# Designing an antibody against a DUF2508 protein

A lysine near the C-terminus of the target, a DUF2508 domain-containing protein from Peptostreptococcaceae, is touched by both chains of the starting antibody Fv. Around it lies a largely helical surface of lysines, leucines and tyrosines.

Target: MTYINFFKKEIDEEDQLINELRNAYSDLKSAESFFQSVKDPDLVDYAVFRLEAAKSRYSYFLKKAKESGVKSKSVYSL

Starting design: VH: QVQLLQGGAGLLKPSETLSLTCAVYGGLLMLYAWSWIRQPPGKGLEWIGEILLDVFINYNPSLESRISISVDTSKNQVFLRVRFVTAADTAVYFCSGSPPDKDYIGVLKIWGQGTMVTVSS VL: DIVMTQSPLSLPVTPGEPASISCRSSQSLLHSNGNNYLVWYLQKPGQAPHLLIYLASKRDSGVPGRFSGSGSGTDFTLKISRVEVEDVGVYYCMQNLDDTNTFGQGTKLEIK

A model of the two together, with the target as the first chain:
């Protein structure tokens, strides 16, 4: 472990939150794409519920990021 | 693929409230941060503000006391209100979308056609 | 606010010749992640602006290869290797580093 990595431990919680937000956004894109492409009528309800769950997860982590003091541009930090 | 259609008032009297809409077609409003930009006749672009869902809202500090940006996710629409308008608010108003990812956050990728707003003197 | 200053403000060119537009910021746009948060737009006559370059040097999809962006920190350049008649319009730089985006004044490129 390098010297600089030793002092970055408090940043790990914000990085974890940003990673969760990034994953939620990726899942929302995927769920929307699936919803737009579904052709089998037996999958429509699944596509809708998946999309609504992804919307809720993204909204939740976006609000958690705001509450923890993350700026809107910080959501793309490495 | 994603398209923006703008609507709202075009001619106002001083002190009135400007209300503009931006309707999003072909995609989810939630997948983008939304910005408003204006351009007075013959002049440059001025960033008004941005909104990500109803959570992150940032305004141009010079306009902040008079502006409100909001969204309605069920209608897939973005709104701008500018209170107490003057002749200085005469401009073409654009809405724009940017994906909130590492490459495009804050990048005005998708643009509406613009709405001309005139405030009489 | 980060102030963005463009030069020249007016740029007459002969088709086939190169063009170069400068954009300077009052603060460094270089983020700790190594990226420069500088964007270039073109507004053709009678149209909305459209995206050309993001992250100082990356061309958006469909943008011709004759457009290139370069620079870092406070000094940025947009170059057109061979100007075509369709390139006329007003070029804007914009910073997207912080939560308050700001545009340059614009550079009007026109055929002389």

All structures and binding changes here are computed, not measured. H: and L: mark the antibody's heavy and light chains, each numbered sequentially; unprefixed residues belong to the target. Each variant is compared with the working design, the best so far.

## Variant 1

Q: H:D101, in CDR-H3, only grazes Y76. Does H:D101H outperform the working design in predicted binding?

A: No, it underperforms badly, and no reliable pose emerges. So faint an original contact does not explain the drop.

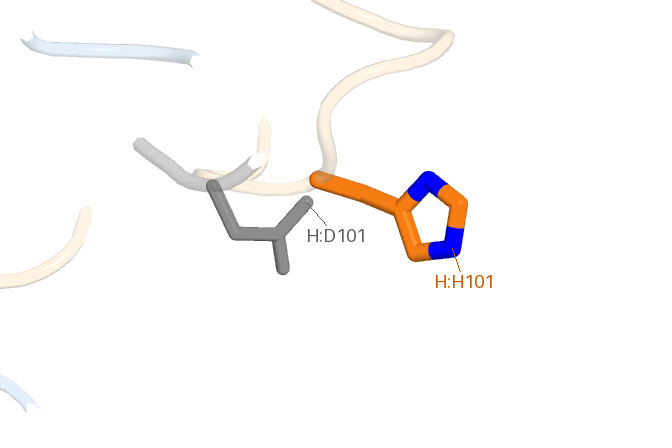
H:D101H, with no target residue near enough to draw; close-ups show old side chains gray, new ones orange and target residues blue. Dashes in these pictures mark polar contacts in a single prediction; the discussion ignores those that don't recur across predictions.

## Variant 2

Q: H:L28 (CDR-H1) rests against E32 and K55, and H:I105 (CDR-H3) against K73 and Y76. What happens to predicted binding with H:L28F/H:I105V?

A: It gets much weaker, and the pose becomes uncertain. Both swaps stay hydrophobic, so shape may matter, but either could be responsible.

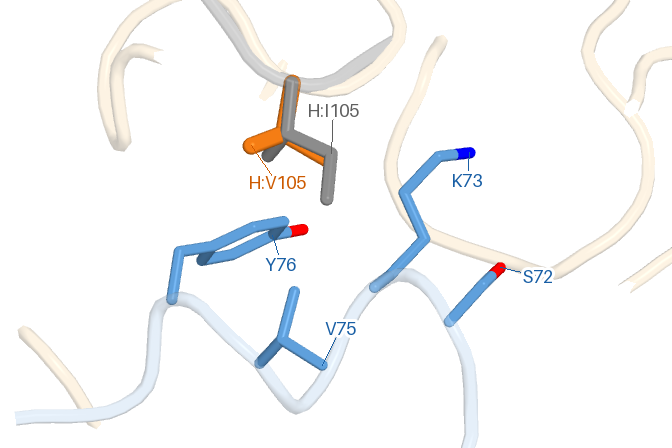
H:I105V overlaid on the earlier pose, with S72, K73, V75 and Y76.

## Variant 3

Q: H:L28 still meets E32 and K55, and H:I105 meets K73 and Y76. Predicted gain, loss or no change from H:L28P/H:I105E?

A: A large loss, with no dependable pose. Proline may distort CDR-H1, or glutamate may replace useful nonpolar contact.

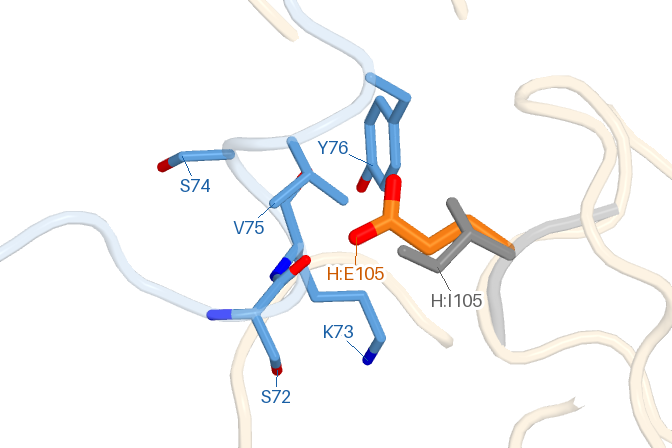
H:I105E overlaid on the earlier pose, with S72 through Y76.

## Variant 4

Q: H:E50 (CDR-H2) just brushes K73, while H:I105 lies against K73 and Y76. Would ordering H:E50D/H:I105R give me a better predicted binder?

A: Yes, a better one, and it becomes the working design. H:D50 hydrogen-bonds to and presses against Y76, while H:R105 lies along K73. H:A33 also reaches Y76, and the L:N96 backbone bonds to K73, though H:L31 loses E32. The shorter acid may help seat the tyrosine, but neither swap is isolated.

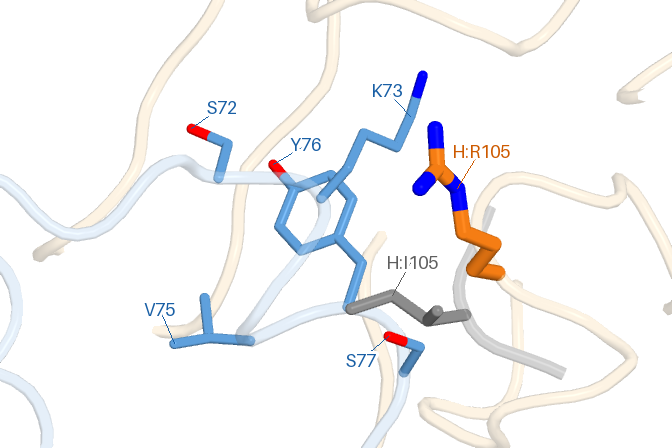
H:I105R with S72, K73, V75, Y76 and S77.

## Variant 5

Q: H:P100 (CDR-H3) contacts Y25 and Y76 and bonds backbone to backbone with L78; H:D101 skims Y76, S77 and L78. True or false: H:P100L/H:D101H would cost some predicted binding.

A: False; it gains binding in the model, and both swaps carry forward. H:L100 keeps proline's contacts and adds packing against L78, plausibly filling hydrophobic space. H:H101 stays peripheral, and the H:M30 backbone gains a hydrogen bond to Y58. The two swaps' shares cannot be separated here.

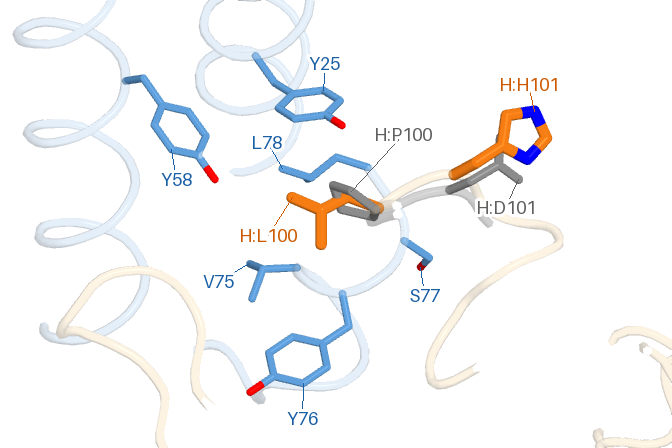
H:P100L/H:D101H with Y25, Y58 and V75 through L78.

## Variant 6

Q: L:L97, in CDR-L3, hardly reaches K73. Does L:L97M outperform the working design in predicted binding?

A: No, they perform alike, so leucine stays. L:M97 bonds to K73 through its backbone, which needs no particular side chain.

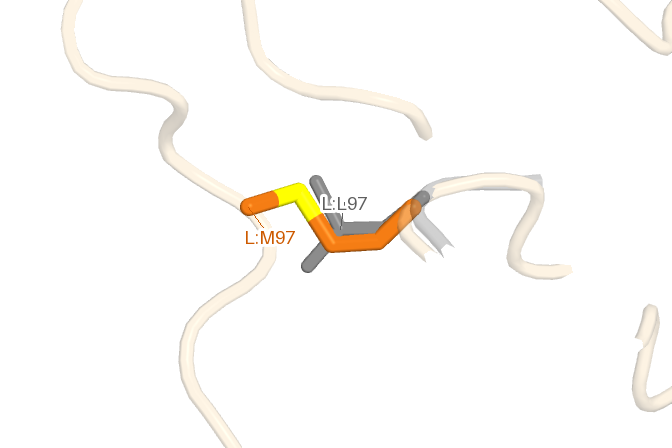
L:L97M, with no target residue near enough to draw.

## Variant 7

Q: H:L52 (CDR-H2) nestles against L62, V75 and Y76. What happens to predicted binding with H:L52M?

A: It gets weaker. Methionine keeps those partners, but H:D50 loses its hold on Y76 and H:M30 its bond to Y58, despite new contacts elsewhere. Leucine's compact, branched shape probably fits this spot better.

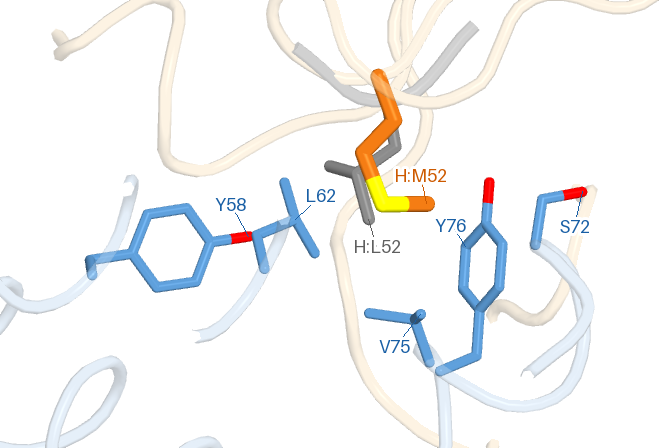
H:L52M with Y58, L62, S72, V75 and Y76.

## Variant 8

Q: H:P99, in CDR-H3, only grazes Y76. Predicted gain, loss or no change from H:P99D?

A: Gain, and the swap joins the working design. H:D99 merely skims Y25 and Y76, but hydrogen bonds appear from the H:L100 backbone to Y25 and from L:D99 and L:T100 to K73. H:L52 loses V75, and H:R105 loses Y76 and S77. The benefit looks indirect, perhaps from the loop resettling.

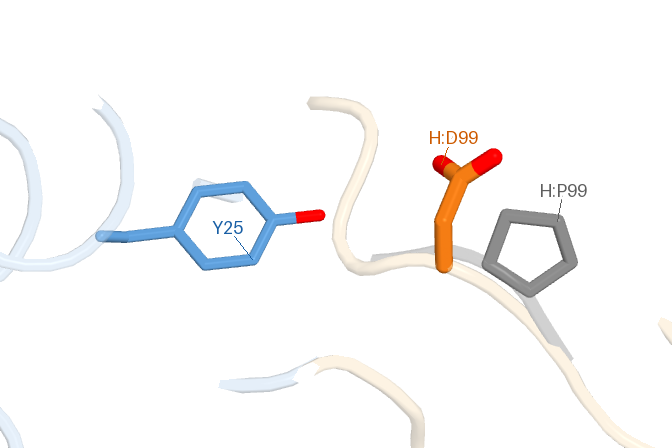
H:P99D with Y25.

## Variant 9

Q: H:L28 leans on the target's L28, E32 and K55, and H:R105 on K73. Would ordering H:L28N/H:R105D give me a better predicted binder?

A: No, a worse one. H:N28 hydrogen-bonds to E32 but gives up L28 and K55, while H:D105 trades K73 for S77. H:M30 and H:L100 also lose contacts. Short polar side chains probably cannot replace the lost packing, though either swap could be responsible.

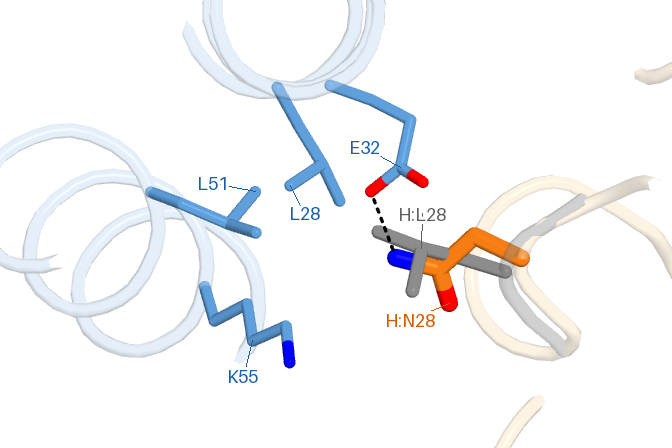
H:L28N with the target's L28, E32, L51 and K55.

## Variant 10

Q: H:L53 (CDR-H2) touches S59 and L62; L:D99 (CDR-L3) hydrogen-bonds to S72 and the K73 backbone. True or false: H:L53N/L:D99E would cost some predicted binding.

A: False; modelled binding is retained, but neither swap is kept. H:N53 holds L62 and bonds to Y58, while L:E99 preserves aspartate's bonds and reaches K71. Both positions seem tolerant, unless opposite effects cancel.

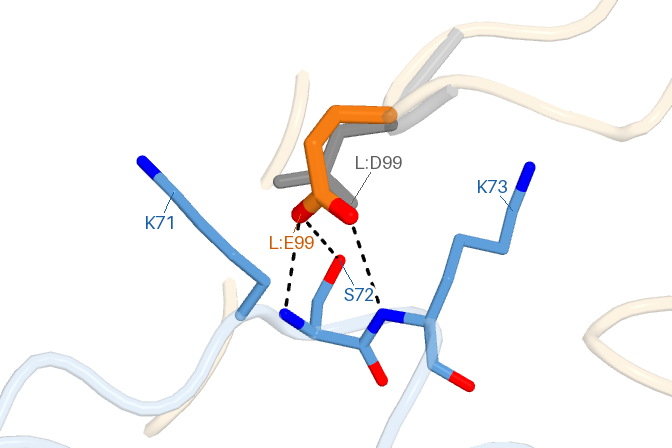
L:D99E with K71, S72 and K73.

## Variant 11

Q: H:L52 sits against L62 and Y76, and the L:D98 backbone bonds to K73. Does H:L52Y/L:D98G outperform the working design in predicted binding?

A: No, it underperforms badly. H:Y52 bonds to Y58 and touches L62 and V75, but leaves Y76. L:G98 keeps the backbone bond, while the H:M30–Y58 and L:D99–S72 bonds disappear. The ring may crowd its neighbours, though glycine could also loosen CDR-L3.

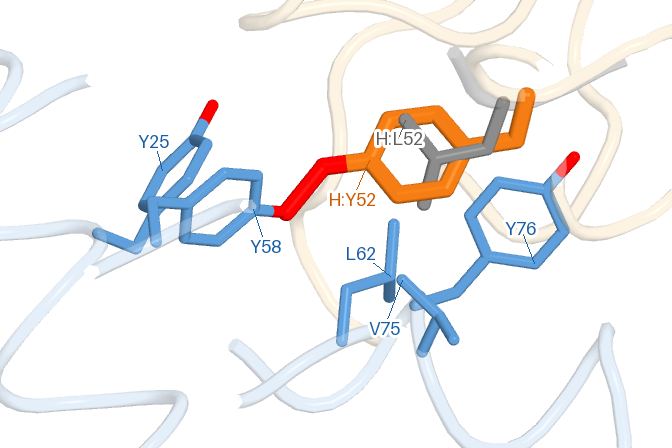
H:L52Y with Y25, Y58, L62, V75 and Y76.

## Variant 12

Q: H:L31 (CDR-H1) lies against Y25, L28 and K29, and H:N58 (CDR-H2) hydrogen-bonds to S72. What happens to predicted binding with H:L31Y/H:N58R?

A: It gets much weaker, leaving no trustworthy pose. Either larger side chain might overfill its space, and arginine brings positive charge toward a lysine-rich stretch.

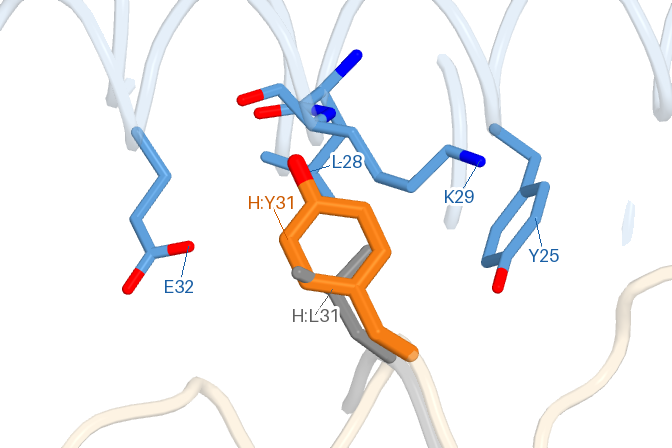
H:L31Y overlaid on the earlier pose, with Y25, L28, K29 and E32.

## Variant 13

Q: In CDR-H2, H:V55 contacts L62, K63 and K66, while H:F56 covers L62, A65, K66, S72 and V75. Predicted gain, loss or no change from H:V55I/H:F56R?

A: A large loss, with the pose unresolved. Replacing a well-packed ring with a positive charge among lysines is the likelier cause, though isoleucine may contribute.

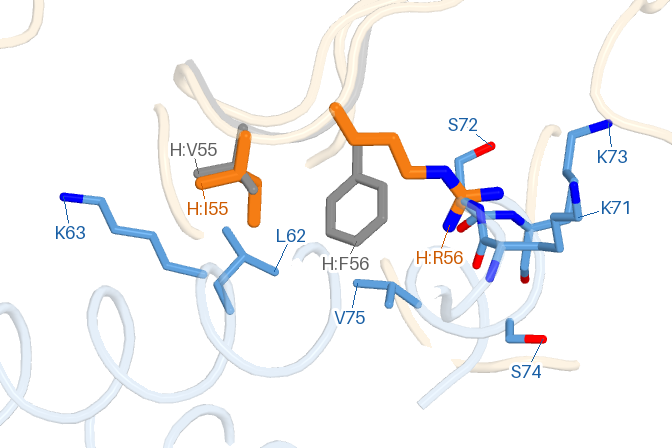
H:V55I/H:F56R overlaid on the earlier pose, with L62, K63 and K71 through V75.

## Variant 14

Q: H:L28 meets L28, E32 and K55, and the L:N96 backbone (CDR-L3) bonds to K73. Would ordering H:L28K/L:N96W give me a better predicted binder?

A: No, a far worse one, without a reliable pose. Lysine may suit the spot beside K55 poorly, or tryptophan may crowd the loop holding K73.

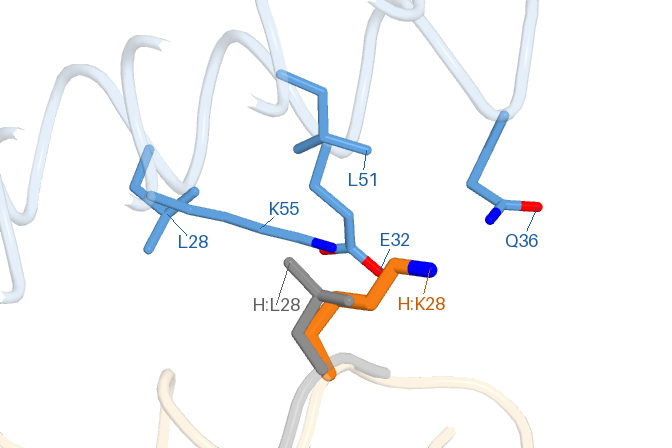
H:L28K overlaid on the earlier pose, with the target's L28, E32, Q36, L51 and K55.

## Variant 15

Q: H:H101 lightly brushes Y76, S77 and L78. True or false: H:H101D would cost some predicted binding.

A: False; modelled binding is retained, and histidine stays. The restored aspartate is just as peripheral. This suggests that H:P100L drove variant 5's gain, and that variant 1's drop depended on the surrounding design.

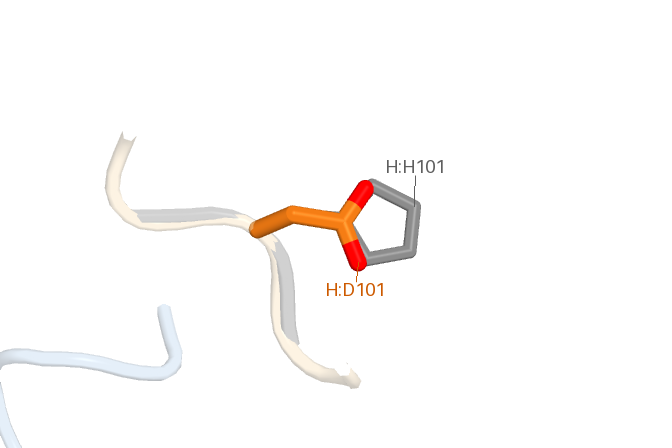
H:H101D, with no target residue near enough to draw.

## Variant 16

Q: H:D99 skims Y25 and Y76, and H:R105 lies along K73. Does H:D99P/H:R105P outperform the working design in predicted binding?

A: No, they perform alike, so nothing changes. H:P99 stays marginal, while H:P105 contacts K73, Y76 and S77. CDR-H3 trades its backbone bond with L78 for bonds with Y76 and S77, and L:T100 and L:N101 release K73. Arginine appears dispensable, and H:P105 may offset the reversal of H:P99D.

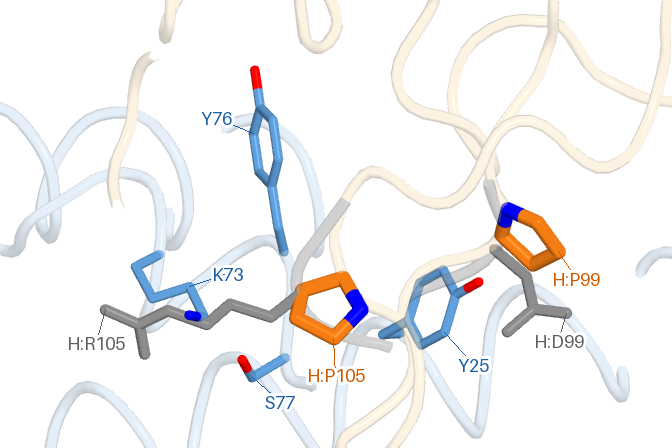
H:D99P/H:R105P with Y25, K73, Y76 and S77.

## Variant 17

Q: H:L31 touches Y25, L28 and K29, and H:L52 touches L62 and Y76. What happens to predicted binding with H:L31Y/H:L52W?

A: It gets much weaker, and no convincing pose emerges. As in variants 11 and 12, a ring may be too bulky where leucine fits, though neither swap is tested alone.

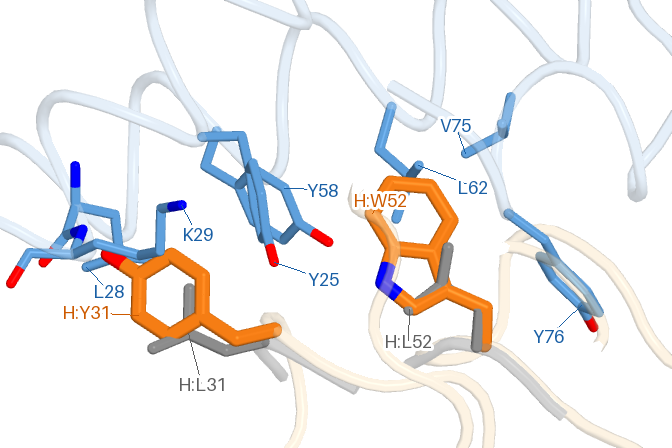
H:L31Y/H:L52W overlaid on the earlier pose, with Y25, L28, K29, Y58, L62, V75 and Y76.

## What this target wants from a binder

The best design is variant 8, carrying H:E50D/H:P99D/H:P100L/H:D101H/H:I105R. It is predicted to bind far better than the start, with a confidently modelled interface.

Final design: VH: QVQLLQGGAGLLKPSETLSLTCAVYGGLLMLYAWSWIRQPPGKGLEWIGDILLDVFINYNPSLESRISISVDTSKNQVFLRVRFVTAADTAVYFCSGSDLHKDYRGVLKIWGQGTMVTVSS VL: DIVMTQSPLSLPVTPGEPASISCRSSQSLLHSNGNNYLVWYLQKPGQAPHLLIYLASKRDSGVPGRFSGSGSGTDFTLKISRVEVEDVGVYYCMQNLDDTNTFGQGTKLEIK

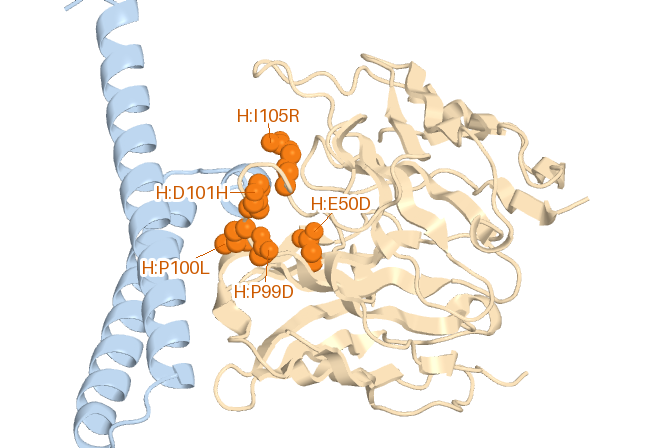
The final complex, with the target pale blue, the binder pale orange and changed side chains as orange spheres.

The predictions favor aliphatic side chains along the helical face: H:L28, H:M30 and H:L31 around the target's L28, and H:L52 and H:V55 at L62, beside the ring of H:F56. They favor surrounding Y76 with a short hydrogen-bonding acid at H:50 and leucines at H:52 and H:100, the latter also reaching Y25 and L78. CDR-L3 holds S72 and K73 with hydrogen bonds, many through backbone atoms. Aspartate at H:99 seems to help indirectly, while H:53, H:101, L:97 and L:99 tolerate the swaps tried in the later designs. H:105 accepts arginine or, alongside H:P99, proline.

The predictions argue against replacing H:L52, even with methionine. They also disfavor replacing H:L28, a ring at H:31, arginine at H:56 or H:58, an acid at H:105, tryptophan at L:96 and glycine at L:98, although these warnings all rest on paired swaps.